Q: The target is a bacterial DUF4160 domain-containing protein: MPTIPDIPGPHRLFFYSFDCNEPKHVHVRRESMTCKFWIEPVTLGYNKGFKANELNRIRNLIFDNLDRIVEAWNEHCGE

The starting binder is an antibody Fv: VH: QITLKESGPTLVKPTQTLTLTCTFSGFSLSTIGIIVSWIRQPPGKALEWLALITSYDTKYNNPSLKSRLTVTKDTSKNQVVLTMTNMDPVDTATYYCARSFLRYGLSYWGQGTLVTVSS VL: DIQMTQSPSSLSTSVGDRVTITCRASQGDNLQVAWYQQKPGKAPKLLIYEASKLASGVASRFSGSGSGTDFTFTISSLQPEDVATYFCQQWNSFIWTFGQGTKLEIK

Folding the sequences together gives this model.
Amino acid sequence: MPTIPDIPGPHRLFFYSFDCNEPKHVHVRRESMTCKFWIEPVTLGYNKGFKANELNRIRNLIFDNLDRIVEAWNEHCGE
Amino acid sequence: QITLKESGPTLVKPTQTLTLTCTFSGFSLSTIGIIVSWIRQPPGKALEWLALITSYDTKYNNPSLKSRLTVTKDTSKNQVVLTMTNMDPVDTATYYCARSFLRYGLSYWGQGTLVTVSS
Amino acid sequence: DIQMTQSPSSLSTSVGDRVTITCRASQGDNLQVAWYQQKPGKAPKLLIYEASKLASGVASRFSGSGSGTDFTFTISSLQPEDVATYFCQQWNSFIWTFGQGTKLEIK
Repeated sequence: MPTIPDIPGPHRLFFYSFDCNEPKHVHVRRESMTCKFWIEPVTLGYNKGFKANELNRIRNLIFDNLDRIVEAWNEHCGE
Repeated sequence: QITLKESGPTLVKPTQTLTLTCTFSGFSLSTIGIIVSWIRQPPGKALEWLALITSYDTKYNNPSLKSRLTVTKDTSKNQVVLTMTNMDPVDTATYYCARSFLRYGLSYWGQGTLVTVSS
Repeated sequence: DIQMTQSPSSLSTSVGDRVTITCRASQGDNLQVAWYQQKPGKAPKLLIYEASKLASGVASRFSGSGSGTDFTFTISSLQPEDVATYFCQQWNSFIWTFGQGTKLEIK
């Protein structure tokens, strides 16, 4: 599962290899906590363990890096 | 300078199809994070979101109206088009197009166009 | 579907008064809420995004707060030019919804 490089802070942004049949999204992990955000538009899809304040920070991290996330998705999925 | 303007018929008869065009300048629909939305407002009543389209042609329609709504874009013409079928007098409203970018709300709105549905 | 219930529906108060308008979402987690001002015959104007962030060029007397399902919009000291209808909106979902509006007048 490829990690999107050069995203600041403790959160790991990544894709699963089989996700390319779904709408564009990104998975986020820190320690044992994981979530998924759709990116068109940016919308929480799934959360395991993150509290509301941290989800808000993650959403803003996704917005701040949206160009990079879309580029990484396109490279990963062959677009 | 970012601008949006709605155009189309101002009077339609019941059962007809409405086609409205949003023509904009100062931005491109190819810019990631831009969303163009259609919103309507019956006279003296609340705003109602109708539909959105993203830079990648992702589309969402208001579920109460979704079978009636089609949104398309033409990036080369700087246009977004709303088609709404089977118009009824209850659909009389001012129709707006508006733009959001990333985490920011709908920062830019057209002036709106009043569409009256009557025989 | 997420409904936004806004209260009060109308409000009449004096210049210099503090104005408070509330908006409650019927459900939802991690909502993004915006507030708009609309004057008669005009398109809405964005005032607040992300529940509490001031939009560019908007006066500092406007503010917003809240999280979860309960959101508040405040005018710290009402000015004559603030006569308008105010709408909340949630837009961190696939379906975007507006509140019913609050008509603000000066007595």

How does it sit on the target?

A: Every structure and binding outcome here is computed rather than measured. HC and LC mark the binder's heavy and light chains, each numbered sequentially, not by an antibody scheme.

HC T54, Y56 and T58 in CDR-H2 gather around target loop residue E40, while HC I35 and Y60 meet target P41. Along the target's helical surface, HC I32 touches L66, D67 and V70, HC L102 touches F63 and L66, and HC R103 engages N60, F63 and D64. LC N30 and Q32 hydrogen-bond to target R59, and LC F94 rests against target W38 and T43.

Q: With that as the baseline, is the variant with HC T58N and LC N30L, L31D and F94P a tighter or looser binder?

A: Far tighter, by prediction, and it becomes the baseline. LC L31 has no stable contact, whereas D31 meets target N56 and forms a salt bridge with R59. LC L30 gives up the asparagine's hydrogen bonds to that arginine. LC P94 trades target W38 for P41 while keeping T43, and HC N58 bonds to the backbone of target E40. The new charge pair plausibly helps, but no substitution can be credited alone.

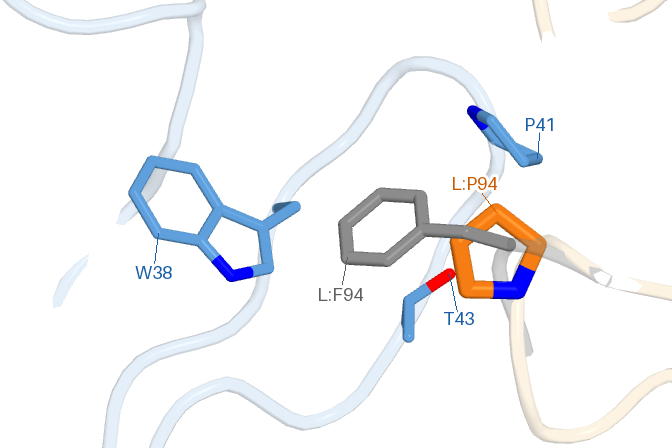
LC F94P near target W38, P41 and T43, with the old side chain gray, the new one orange and target residues blue. Dashes in these pictures mark polar contacts in a single prediction; a bond that most other predictions lack is treated as absent in the text.

Q: Does HC Y56K leave binding intact?

A: No, predicted binding is severely impaired. The tyrosine lies against target K24, E40 and V70, and its backbone bonds to E40. The lysine variant cannot be placed reliably, so repulsion from target K24 is only a possible explanation.

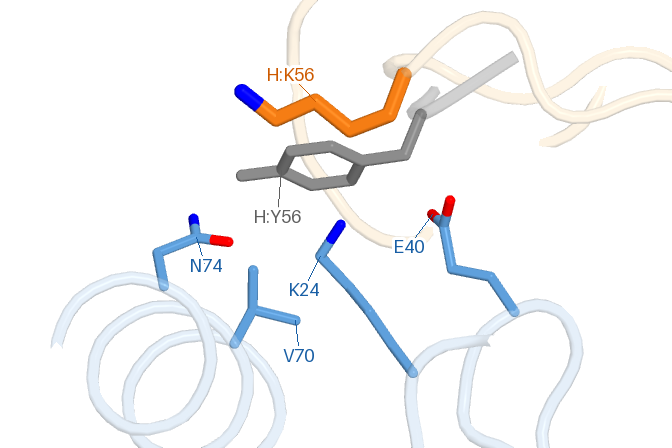
HC Y56K laid onto the earlier design's pose, with target K24, E40, V70 and N74.

Q: Is the variant with HC I32W and LC Q32F a poorer binder than the baseline?

A: Yes, it is predicted to be much poorer. HC I32 fits against target L66 and V70, and LC Q32 against target R59. Aromatic rings may crowd these sites, but there is no dependable model of the complex to confirm it.

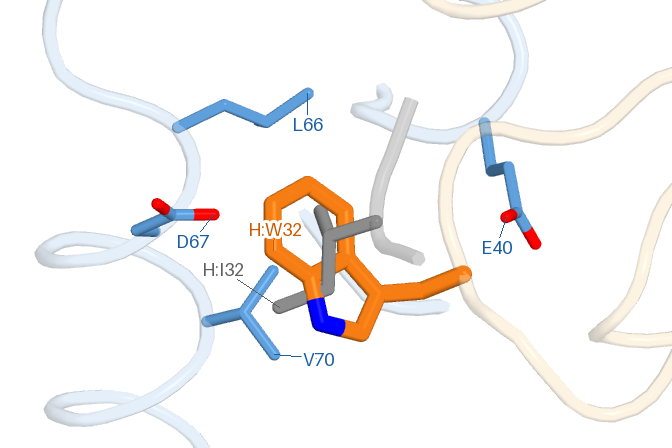
HC I32W with target E40, L66, D67 and V70.

Q: Does LC D29V make binding tighter or looser?

A: Tighter in the prediction, and it is carried forward. The aspartate only grazes target A52, and valine makes no lasting contact. However, neighboring LC L30 now settles against target A52 and L55, suggesting an indirect benefit through the positioning of CDR-L1.

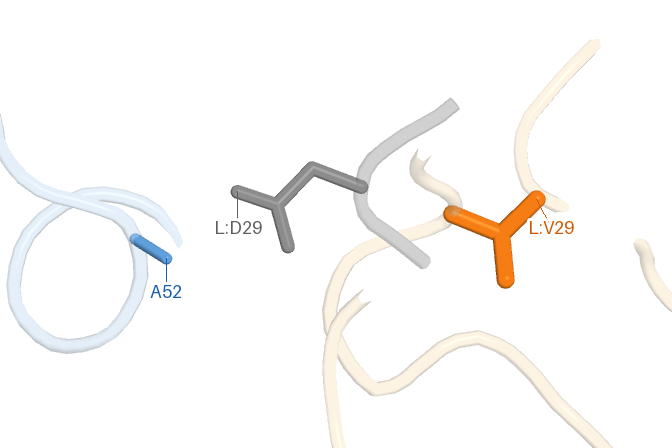
LC D29V with target A52.

Q: Does binding survive HC T54A, Y60F and R103G with LC D31S?

A: It is expected to weaken greatly. HC G103 loses arginine's hydrogen bonds to target N60 and salt bridge with D64. LC S31 loses the salt bridge with target R59, and HC A54 the hydrogen bond to target E40, while HC F60 still touches target P41. The polar losses probably matter, though their shares cannot be separated.

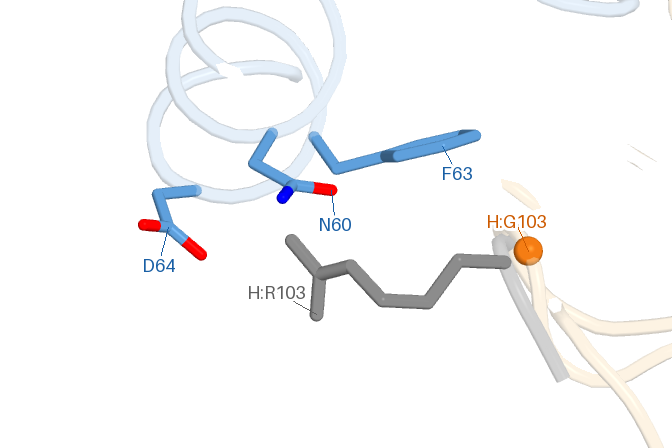
HC R103G with target N60, F63 and D64.

Q: Is the HC L102W variant a poorer binder?

A: Yes, far poorer as modelled. Both side chains meet target F63, but with tryptophan HC I32 leaves target E40 and V70, and HC Y56 exchanges its contact with target K24 for a hydrogen bond to D67. Extra bulk in CDR-H3 may displace the neighboring loops.

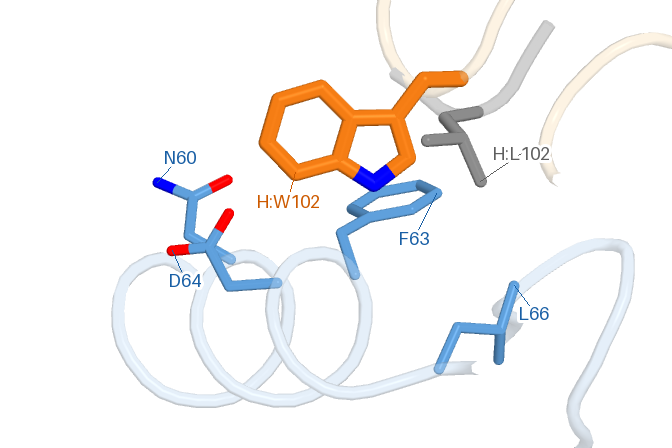
HC L102W with target N60, F63, D64 and L66.

Q: Is the HC Y56S variant tighter or looser?

A: Neither; predicted affinity is about the same, and the baseline stays. Serine loses the ring's packing against target K24 and E40, but keeps the backbone hydrogen bond to E40 and adds one from its hydroxyl, which may compensate.

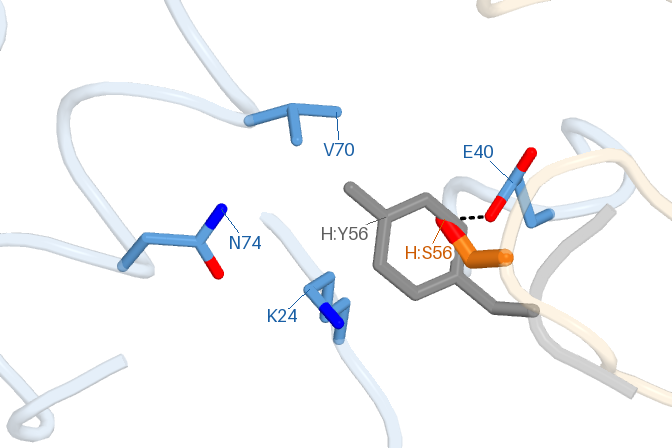
HC Y56S with target K24, E40, V70 and N74.

Q: Do HC I32V and T54N leave binding intact?

A: No, they impair it in the prediction. HC V32 keeps target L66 and V70 but swaps E40 for D67. HC N54 bonds to the backbone of target E40, while HC Y56 and N58 lose their bonds to that residue. This rearranged network may be the cost.

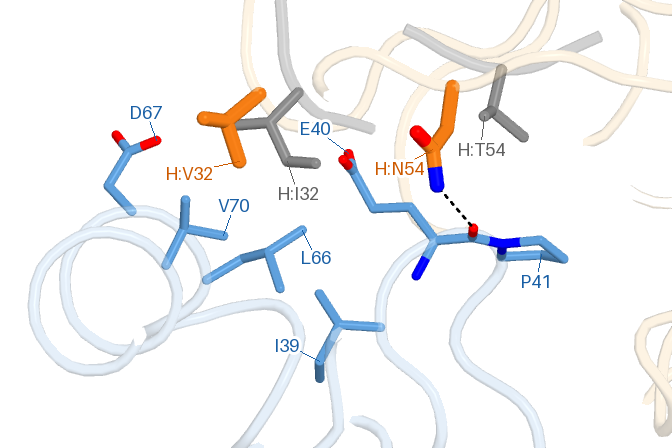
HC I32V and T54N with target E40, P41, L66, D67 and V70.

Q: Does HC N58R give a poorer binder?

A: No, a roughly equivalent one by prediction, and it is not retained. Arginine replaces the hydrogen bond to the backbone of target E40 with packing against P23 and E40. Despite the opposite charges, no salt bridge appears.

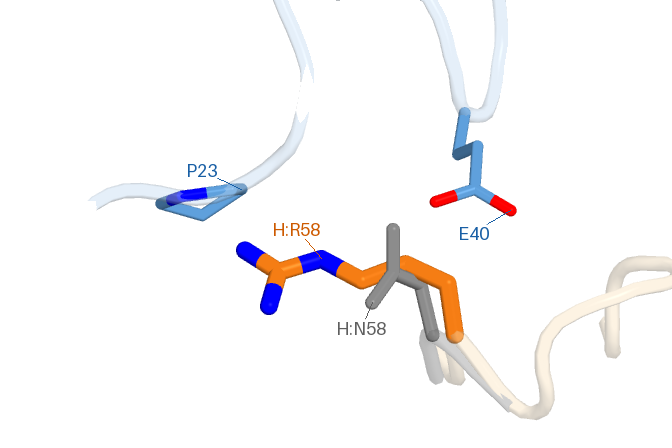
HC N58R with target P23 and E40.

Q: Is binding tighter or looser with HC Y56R and R103N?

A: It is computed to be far looser. The substitutions remove the ring beside target K24 and E40, and the arginine that reaches target N60, F63 and D64. No trustworthy bound arrangement emerges, and either change could be responsible.

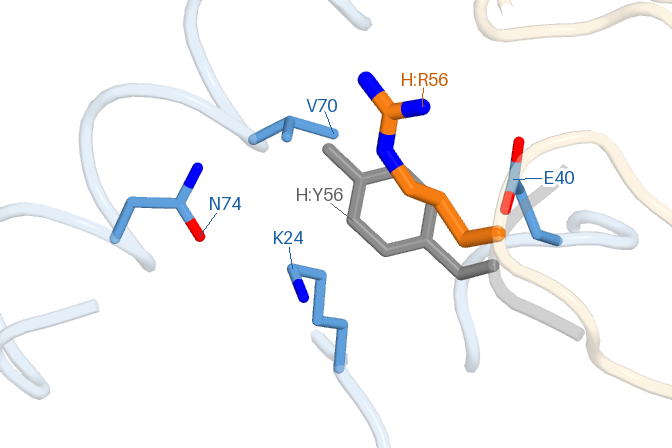
HC Y56R with target K24, E40, V70 and N74.

Q: Does HC I32L preserve binding?

A: Yes, predicted binding is essentially untouched, and isoleucine stays. Leucine covers the same target residues, E40, L66 and V70, as suits an aliphatic side chain of equal size.

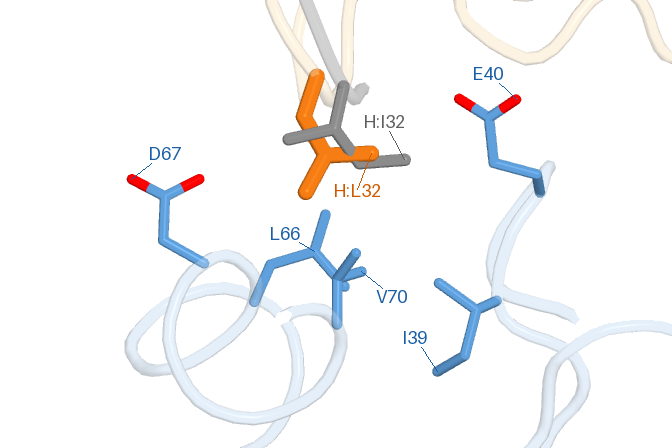
HC I32L with target I39, E40, L66, D67 and V70.

Q: Is the HC N58S variant poorer than the baseline?

A: No, its modelled affinity is comparable, so the baseline is unchanged. Serine, like asparagine, hydrogen-bonds to the backbone of target E40, so a smaller polar group seems sufficient.

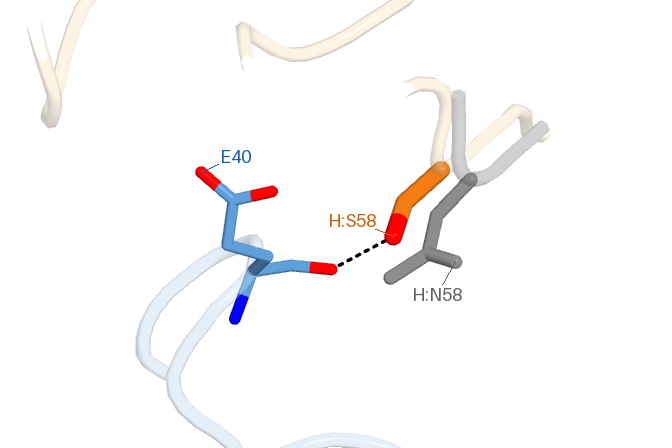
HC N58S with target E40.

Q: Do HC T54N and LC S93N tighten or loosen binding?

A: They are predicted to loosen it greatly. LC position 93 only brushes target T43 with either residue. HC N54 again bonds to the backbone of target E40, and HC Y56 and N58 again lose their bonds there. The repetition casts suspicion on HC T54N, although it never appears alone.

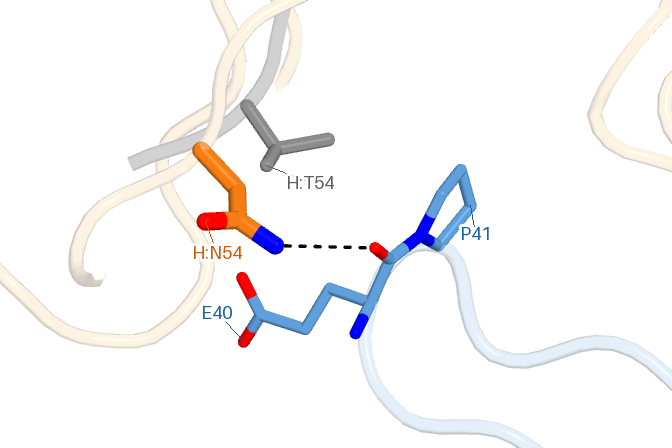
HC T54N with target E40 and P41.

Q: Does LC L30S leave binding intact?

A: No, predicted affinity falls. Leucine covers target A52 and L55, a nonpolar patch on a helix, whereas serine merely skims target N56 and R59. LC D31 also loses its contact with target N56. Lost hydrophobic packing is the likely cause.

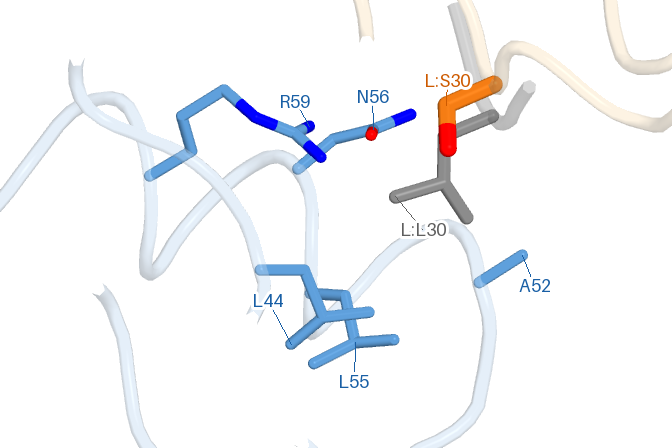
LC L30S with target L44, A52, L55, N56 and R59.

Q: Is the variant with HC N58H and R103S a poorer binder?

A: Yes, much poorer by computation, and its position on the target is uncertain. HC N58 bonds to target E40 but tolerates two other replacements. That points tentatively to HC S103, which is probably too short to span target N60, F63 and D64.

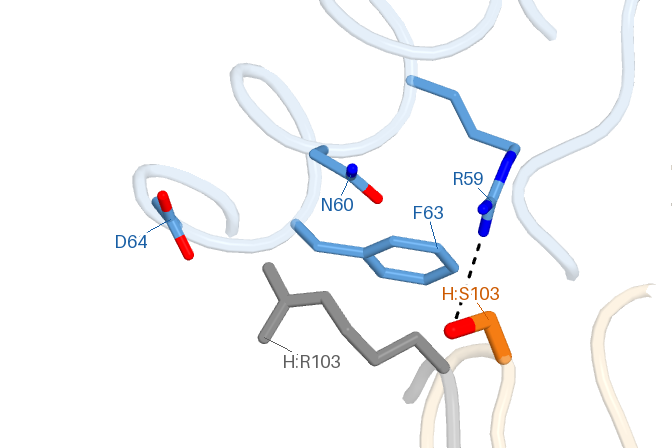
HC R103S with target R59, N60, F63 and D64.

Q: Is the variant with HC G33R, T54Y and Y60F plus LC L30V tighter or looser?

A: Far looser, according to the prediction. In the baseline, HC G33 and T54 lie by target E40, HC Y60 meets target P41, and LC L30 covers target A52 and L55. Large side chains at the first two sites may crowd the interface, but without a reliable structure the cause is unresolved.

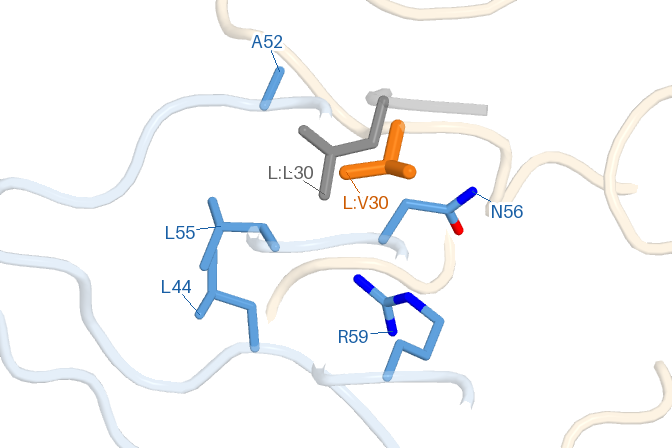
LC L30V with target L44, A52, L55, N56 and R59.

Q: Do HC S55R and LC E50Q leave binding intact?

A: Yes, predicted binding improves, and both join the baseline. HC R55 loses serine's side-chain hydrogen bond to target E40 but keeps the backbone one. LC E50 hardly reaches target N60, whereas Q50 hydrogen-bonds to it. That bond may help, as may a more positive binder facing target E40 and D64, but neither substitution is isolated.

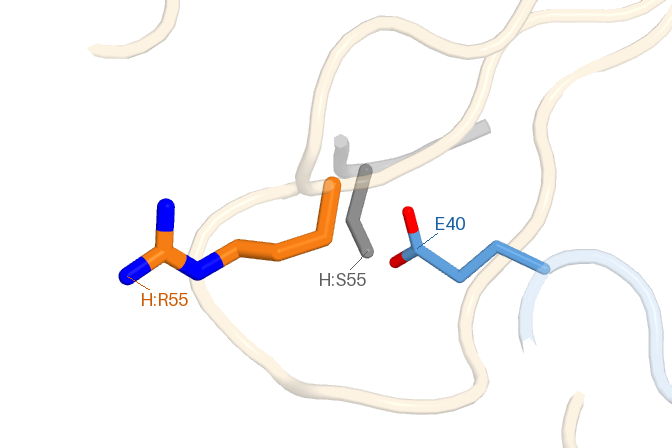
HC S55R with target E40.

Q: Is the HC R103K variant poorer than this baseline?

A: No, it is predicted to be about equivalent, and arginine stays. Lysine keeps the contact with target F63 without the hydrogen bonds to N60 or the salt bridge with D64. Length and positive charge may therefore matter more than those particular bonds.

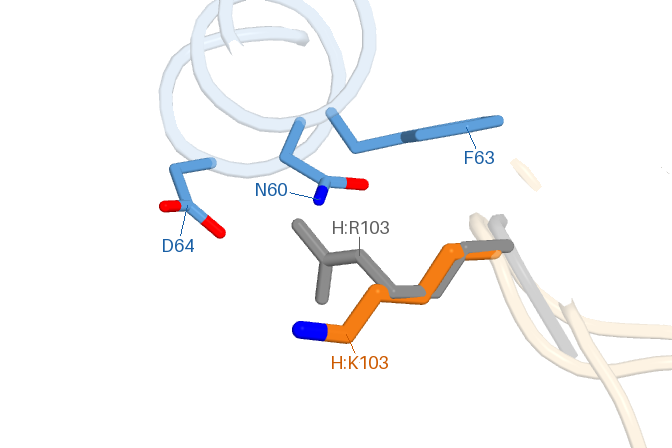
HC R103K with target N60, F63 and D64.

Q: Which design ranks best overall?

A: It carries HC S55R and T58N with LC D29V, N30L, L31D, E50Q and F94P. Its interface is modelled with confidence, and it is predicted to bind far better than the start.

Its sequence is: VH: QITLKESGPTLVKPTQTLTLTCTFSGFSLSTIGIIVSWIRQPPGKALEWLALITRYDNKYNNPSLKSRLTVTKDTSKNQVVLTMTNMDPVDTATYYCARSFLRYGLSYWGQGTLVTVSS VL: DIQMTQSPSSLSTSVGDRVTITCRASQGVLDQVAWYQQKPGKAPKLLIYQASKLASGVASRFSGSGSGTDFTFTISSLQPEDVATYFCQQWNSPIWTFGQGTKLEIK

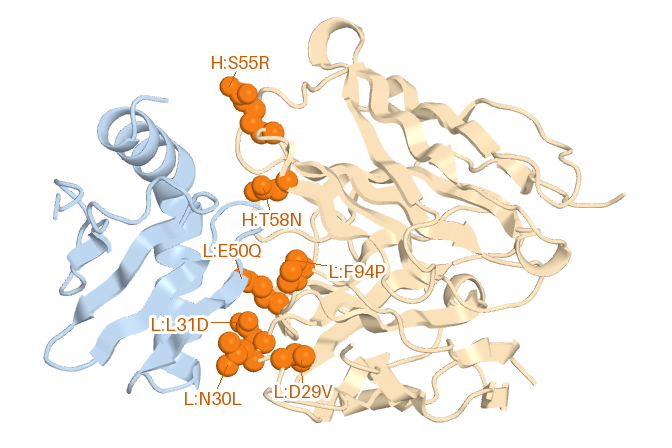
The whole final complex, with the target pale blue, the binder pale orange and side chains that differ from the start as orange spheres.

Q: What does this target want from a binder?

A: The predictions favor a hydrogen-bond network around target E40, built from threonine at HC 54 and the backbone of HC 55 and 56. HC 56 accepts tyrosine or serine, and HC 58 accepts asparagine, serine or arginine.

On the helical surface, they favor medium aliphatic side chains: isoleucine or leucine at HC 32 for target L66 and V70, HC L102 for target F63, and LC L30 for target A52 and L55, with valine preferred to aspartate at LC 29. HC 103 suits arginine or lysine. LC D31 opposite target R59, LC Q50 by target N60 and LC P94 by target T43 belong to favored combinations.

The predictions argue against lysine at HC 56, tryptophan at HC 102 and serine at LC 30. Less certainly, because the evidence comes from combined substitutions, they also discourage replacing HC T54, shortening HC 103 to a small neutral residue, or adding bulk at HC 32, HC 33 or LC 32.